# Side-chain swaps in a minibinder against a DUF2384 domain-containing protein

Target, a DUF2384 domain-containing protein from Bacteroidota: MKIIKNGISKTYLEVLKKATSLDYDSLAGALSVTRATLINKKGTEKFSGQISERIVSLADLYSFGYEVFEDKDRFNKWMFIPNQALGGLAPFDIVDNYYGREEIRSLIGRVAYGVYS

Starting binder, 92 residues: MSEELKKLIEELIELGPDNLKAMLLLALILQNMADYEEAKEELKEMAEKGIITKEQLDERLKIVKEEMEGNEEEQIKRIREILKEIKKKAKQ

Folding the sequences together gives this model.
Amino acid sequence: MKIIKNGISKTYLEVLKKATSLDYDSLAGALSVTRATLINKKGTEKFSGQISERIVSLADLYSFGYEVFEDKDRFNKWMFIPNQALGGLAPFDIVDNYYGREEIRSLIGRVAYGVYS
Amino acid sequence: MSEELKKLIEELIELGPDNLKAMLLLALILQNMADYEEAKEELKEMAEKGIITKEQLDERLKIVKEEMEGNEEEQIKRIREILKEIKKKAKQ
């Protein structure tokens, strides 16, 4: 399946929004777009390729977090908790770019290792 | 859509409504099905308008069908992986 071949639908975004419990302001920040950009799409309408890639990247990150934490509510809250490994920033403060998402992914992996060791 | 895919989708809906990967995959499957139906309708309209010949329509519909079938195989693989993970966790 070619996930971003034809762009990502508003329906996909709504599934992500429901699972993460993010409001549109937070989601727009995480995706580096305006709130209006997200809200004005409906149903099967598709986002641009660039925005679609960001949506998929965010979905992948949260899916990994849920897999590792095995508790969606705990992971959702953890994304907003200031973290010393991030210089006192919350993971959500740096989620809006590729480097930040990679750093969060690495931190999620370390949490899993610490929990099991 | 094949019987195997239908059965797997039903199982995914039953076992995975709280699984983000499962629900995102279902959204992609629905999007993909709509895209293939739209492509077929566009080709039929082009043939009705004389933009392409009947032979060209048949050839292009075959290509769309082959792409749909290949994508279906990928979808089946993805659903099976997710269902395996869900069932593994249920046994823990």

The site combines a largely hydrophobic helical surface, including target Y12, V15, L16, A19, Y62 and Y66, with loops around target G7, S9 and K46. The binder meets both mainly through its second helix. All structures and binding effects are computed, not measured. Each design is compared with the parent sequence, the best one up to that point, and every swap is in the binder.

## L20W

Binder L20, on helix 2, rests against target L16, A19, Y62, S63 and Y66. If L20W is applied, binding is predicted to fall sharply. No reliable pose emerges, perhaps because the double ring of tryptophan is too large for this pocket.

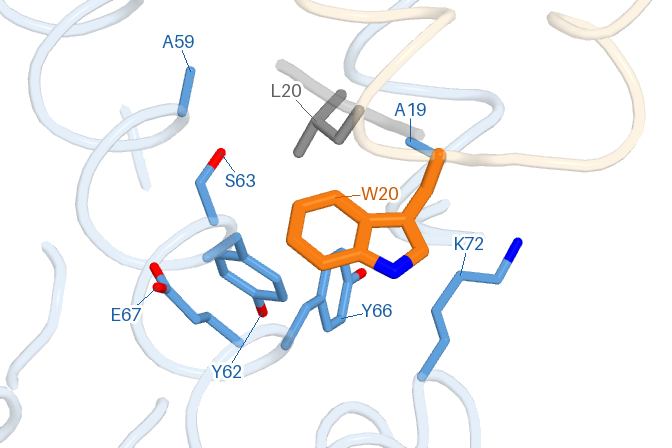
L20W near target A19, Y62 and Y66, with the old side chain gray, the new one orange and target residues blue. Each close-up shows one of several predicted models, with close polar atoms joined by dashes; only those that persist from model to model count as bonds in the text.

## L20F/I63E

This design puts phenylalanine in the same pocket and replaces binder I63, a helix 3 residue without steady target contact. It should bind more avidly than the parent sequence, and both swaps are carried forward.

F20 keeps the leucine's contacts and adds target V15 and A59, while E63 only grazes target I3. The pose shifts: binder M23 reaches target V15, binder N32 and D35 reach target I4, and binder K21 and L28 lose some packing. A single ring plausibly fills the pocket better, though neither swap is tested alone.

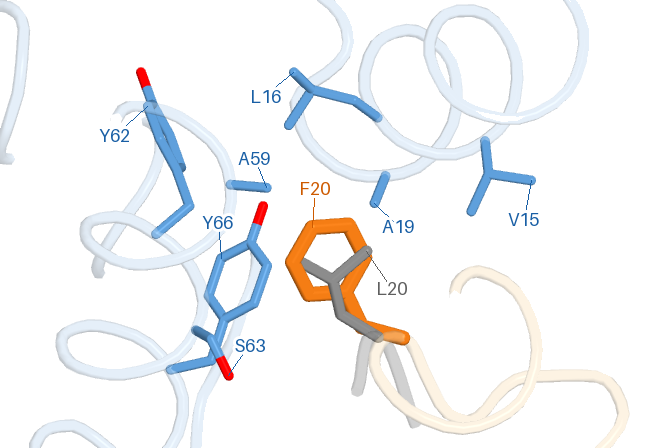
L20F among target V15, L16, A19, A59, Y62, S63 and Y66.

## M23F

Binder M23, on helix 2, lies against target V15. M23F is predicted to render the binder far less potent. The complex has no dependable pose; a rigid ring may not fit where flexible methionine does.

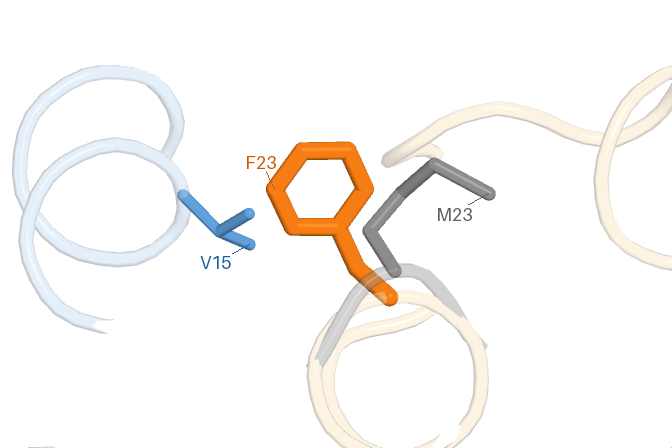
M23F beside target V15, overlaid on the parent pose.

## L24T/E67I

Binder L24, on helix 2, contacts target Y12 and V15, and binder E67, on helix 3, contacts target I3. In the modelled complex, L24T/E67I is a strongly affinity-reducing change. Its placement is uncertain. Small, polar threonine may cover the hydrophobic patch poorly, but E67I could also contribute.

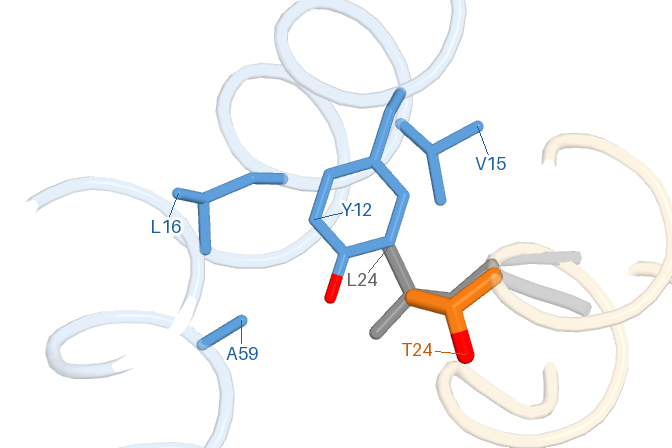
L24T on the parent pose, with target Y12, V15, L16 and A59.

## Q31E

Binder Q31, on helix 2, hydrogen-bonds to the backbone of target G7 and S9 and to the S9 side chain, and touches target T44 and K46. Predicted binding after Q31E deteriorates greatly, and no clear pose remains. Glutamate has nearly the same shape but adds charge and cannot donate hydrogen bonds, suggesting that this loop needs the neutral amide.

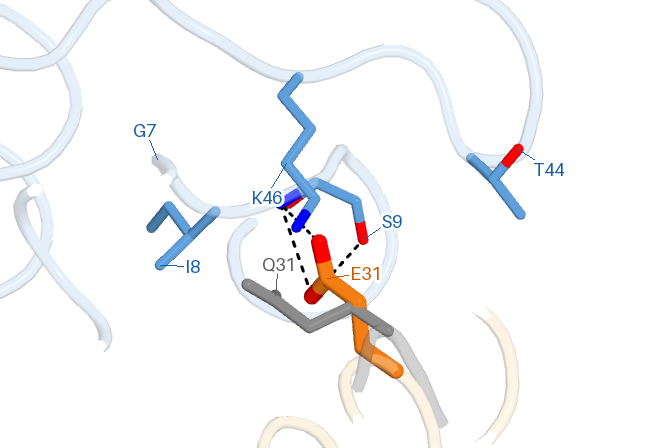
Q31E with target G7, I8, S9, T44 and K46.

## L24Y

Tyrosine replaces the binder leucine that covers target Y12 and V15. If this swap is made, binding is expected to drop steeply. The binder cannot be placed with confidence, possibly because the long, hydroxyl-tipped ring crowds the patch.

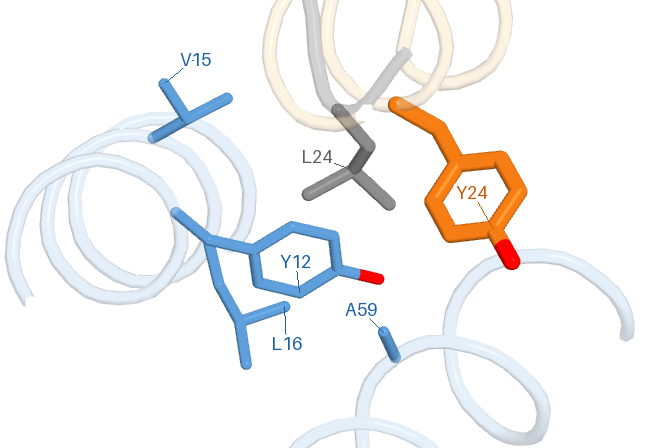
L24Y near target Y12, V15, L16 and A59.

## E38D

Binder E38, on helix 2, forms a salt bridge with target K5. The binder with E38D should bind about as avidly as the parent sequence, which is retained. The shorter aspartate makes no steady contact, so the bridge appears to contribute little.

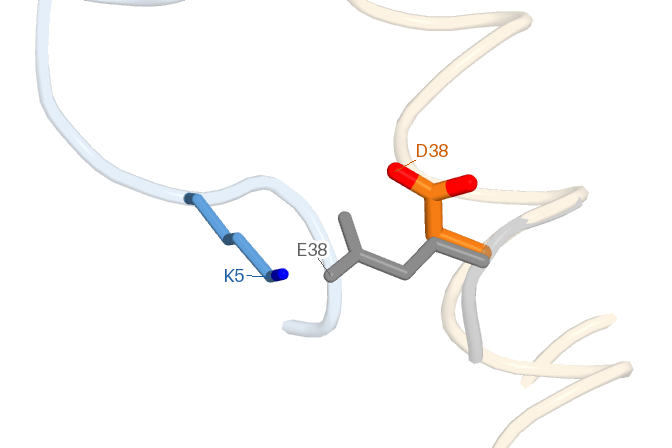
E38D beside target K5.

## L24V/E67Q

These swaps alter binder L24, against target Y12 and V15, and binder E67, against target I3. Together they are predicted to make the binder much less potent. No reliable pose results. Valine is hydrophobic but shorter than leucine and less suited to a helix, which may matter, although its effect cannot be separated from that of E67Q.

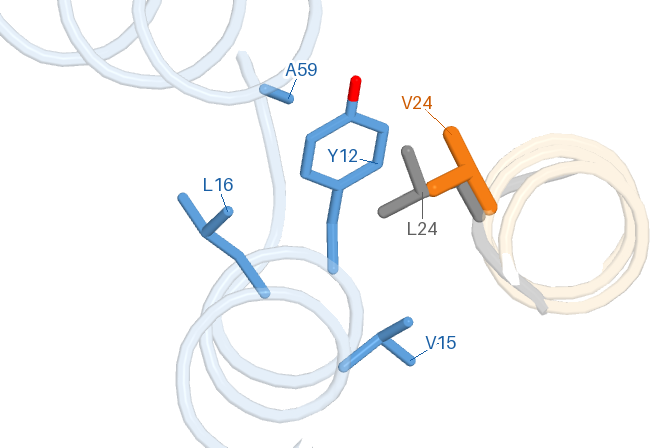
L24V on the parent pose, with target Y12, V15, L16 and A59.

## K21R/A27H

On helix 2, binder K21 brushes target S63 and E67, and binder A27 sits against target T11 and Y12. K21R/A27H is computed to reduce affinity greatly. The binding mode is unresolved. Histidine may overfill a space suited to a methyl group, though the arginine cannot be ruled out.

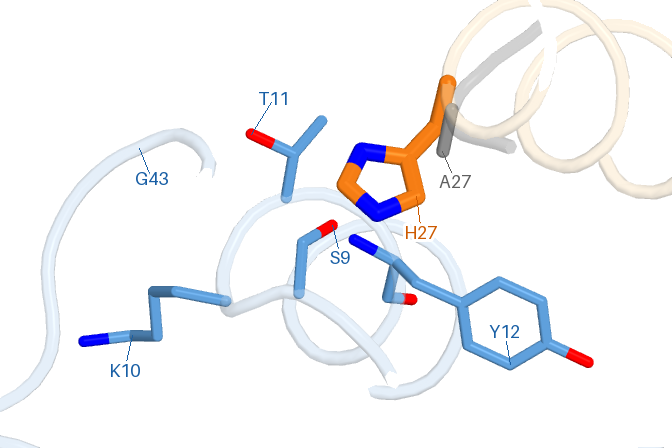
A27H on the parent pose, near target S9, T11 and Y12.

## Y36Q

Binder Y36, on helix 2, leans on target I3 and I4. Modelled binding after Y36Q deteriorates. Glutamine makes no steady contact, binder N32 and D35 leave target I4, and D35 loses its hydrogen bond to the target K5 backbone. The ring probably helps hold the target's N-terminal stretch where these neighbors can reach it.

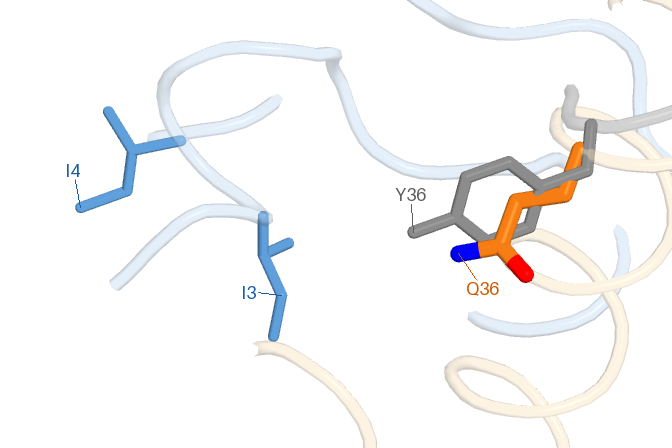
Y36Q with target I3 and I4.

## D18G/D35E

Binder D18, in a loop, hydrogen-bonds through its backbone to target K72. Binder D35, on helix 2, touches target I4 and K5, bonds to the K5 backbone and forms a salt bridge with target K46. If D18G/D35E is applied, predicted binding goes far down.

G18 has no steady contact, while E35 keeps the bridge but meets target N6 instead of I4 and K5. The pose shifts, and binder N32 and Y36 lose their packing. Charge alone seems insufficient at position 35, though the glycine may share responsibility.

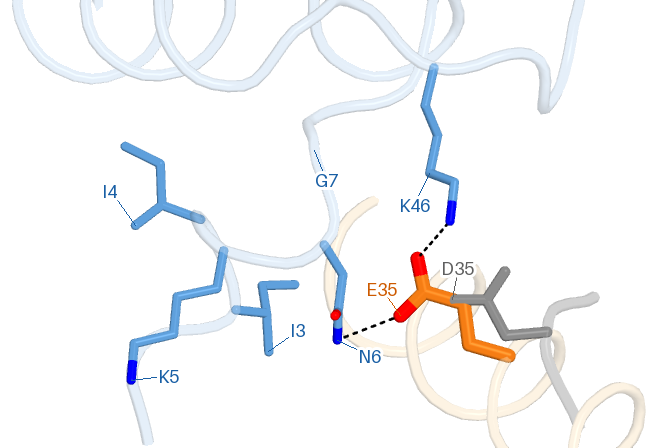
D35E with target I4, K5, N6 and K46.

## N32D/E67D

Binder N32, on helix 2, touches target I4, and binder E67 touches target I3. The binder with N32D/E67D should bind more avidly than the parent sequence, and both swaps are carried forward. Each aspartate keeps its predecessor's partner, so the contacts do not explain the gain or show which swap provides it.

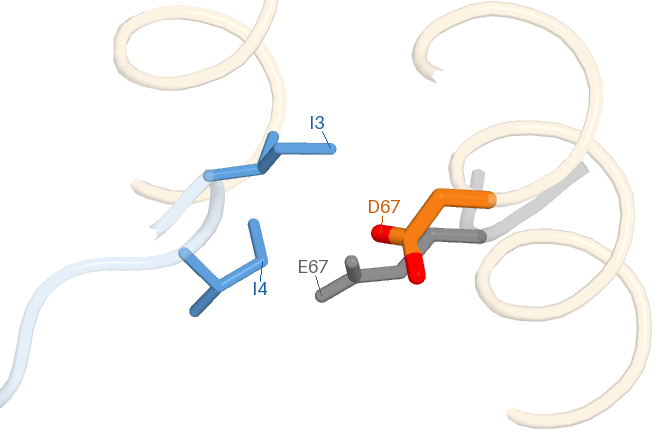
E67D near target I3 and I4.

## Q31D/D35G

Binder Q31 bonds to target G7 and S9, and binder D35 to target K5 and K46. Q31D/D35G is expected to leave the binder far less potent. D31 holds target S9 but loses G7, and G35 has no steady partner. In the shifted pose, binder L30 and A34 leave target T44, and binder D32 leaves target I4. Shortening both side chains probably loosens the grip on the loops.

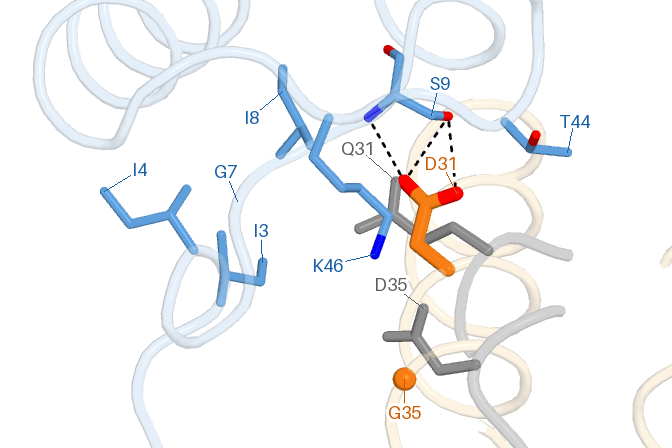
Q31D/D35G with target I4, G7, S9, T44 and K46.

## M23Q

Glutamine replaces the binder methionine next to target V15. In the modelled complex, M23Q is an affinity-enhancing change, and it joins the parent sequence. Q23 still lies against V15, so the contacts leave the gain unexplained. Glutamine may preserve a flexible fit, unlike phenylalanine, while offering a more water-compatible tip.

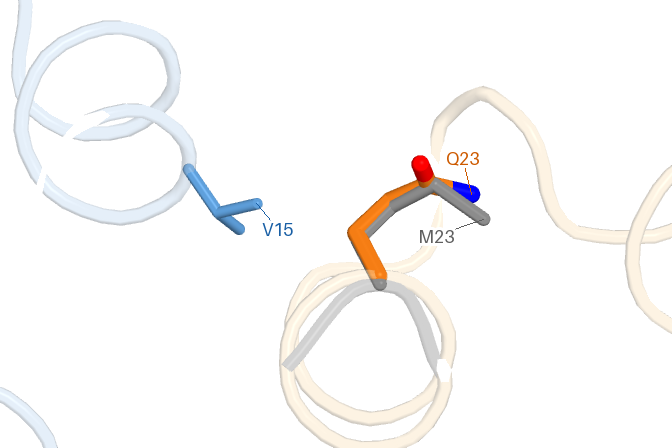
M23Q beside target V15.

## F20I/L24Y

Binder F20 fills the pocket around target A19, A59, Y62 and Y66, and binder L24 covers target Y12 and V15. Predicted binding after F20I/L24Y deteriorates severely, with no trustworthy pose. L24Y alone has the same effect in an earlier parent, so this design says little about isoleucine at position 20.

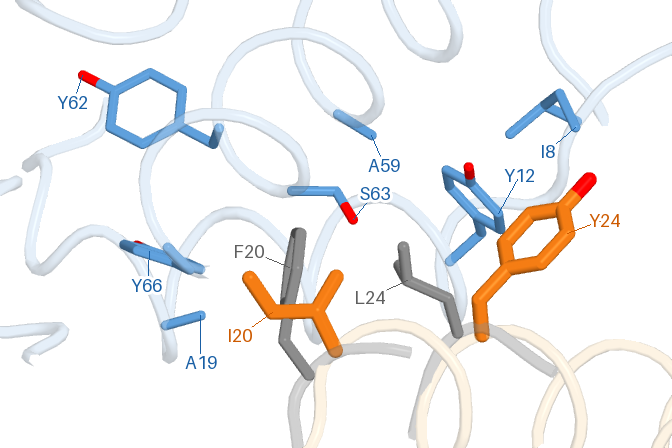
F20I/L24Y on the parent pose, with target Y12, A19, A59, Y62 and Y66.

## Q31N/D35Y

These swaps replace binder Q31, bonded to target G7 and S9, and binder D35, bonded to target K5 and K46. If both are applied, binding is expected to fall sharply. N31 keeps only the bond to the target G7 backbone, and Y35 touches only target N6. The pose shifts: binder L28 gains target I3, but binder D32 and Y36 lose their packing. Asparagine is probably too short to span the loop, and tyrosine cannot supply the salt bridge.

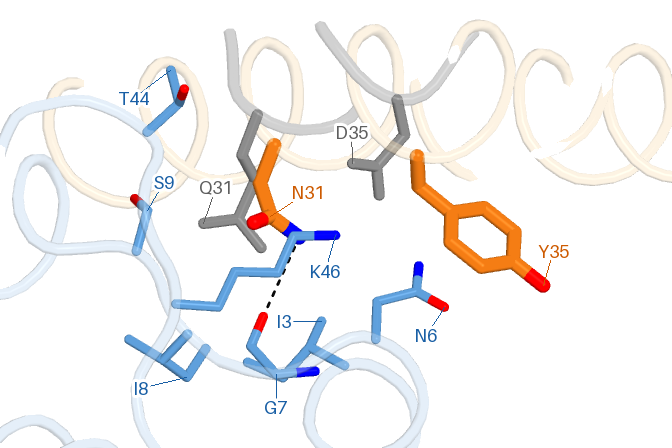
Q31N/D35Y with target N6, G7, S9 and K46.

## A34S/E38S

On helix 2, binder A34 touches target T44, and binder E38 pairs with target K5. The binder with A34S/E38S should bind about as avidly as the parent sequence, which stays unchanged. S34 adds a hydrogen bond to target T44, while S38 gives up the bridge. Both effects may be small, or they may cancel.

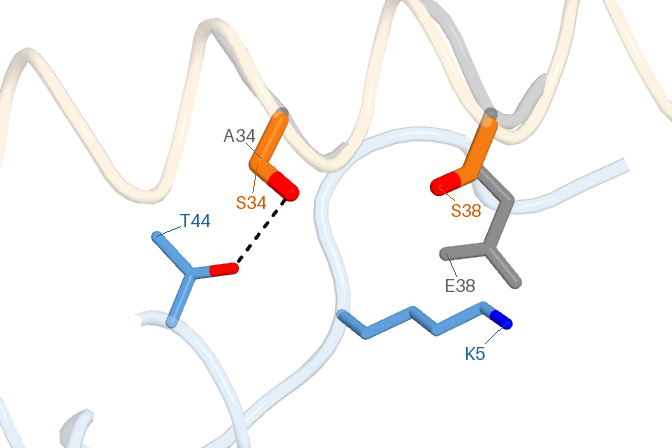
A34S/E38S with target K5 and T44.

## A39S

Binder A39, on helix 2, makes only glancing contact with target M1. A39S is predicted to render the binder much less potent. S39 has no steady contact, binder D32 and D35 leave target I4, and D35 loses its bond to the target K5 backbone. The slight original contact does not explain so large a loss; serine may disturb the helix or its local packing.

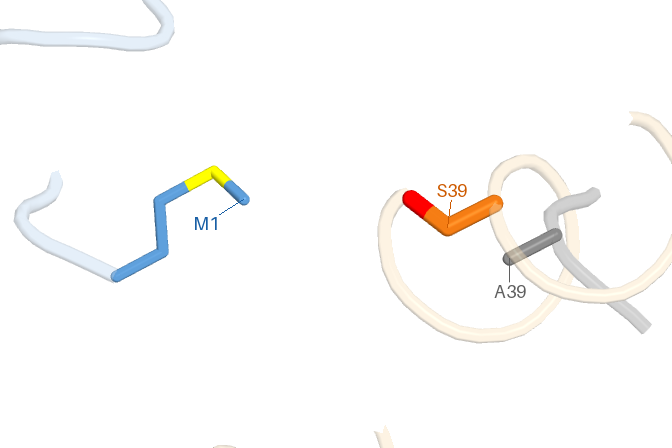
A39S beside target M1.

## L20F/M23Q/N32D/I63E/E67D

The best design overall carries these five swaps and is predicted to bind far better than the starting binder, with a confidently modelled interface.

Final sequence: MSEELKKLIEELIELGPDNFKAQLLLALILQDMADYEEAKEELKEMAEKGIITKEQLDERLKEVKEDMEGNEEEQIKRIREILKEIKKKAKQ

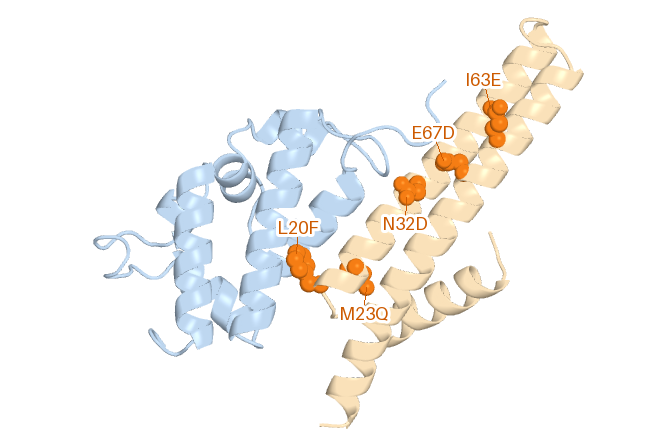
The final complex, with the target pale blue, the binder pale orange and side chains that differ from the start as orange spheres.

## What the predictions favor

Binder helix 2 carries most of the interface. Against the target's helices, the predictions favor closely sized hydrophobic side chains: phenylalanine at binder position 20, leucine at 24 and alanine at 27, with flexible glutamine at 23. Against the loops, they favor binder Q31 for hydrogen bonds to target G7 and S9, binder D35 for the target K5 backbone and K46 charge, and binder Y36 over target I3 and I4. Acidic residues at binder positions 32, 63 and 67 accompany predicted gains, while the salt bridge from position 38 appears dispensable. Support for those acids and for F20, A27 and D35 comes from paired swaps.

The predictions argue against tryptophan at binder position 20, phenylalanine at 23, tyrosine at 24, glutamate at 31, glutamine at 36 and serine at 39. Every design that alters binder L24, Q31 or D35 is predicted to bind far worse, even when the replacement looks conservative, so these side chains are best preserved in both length and chemistry.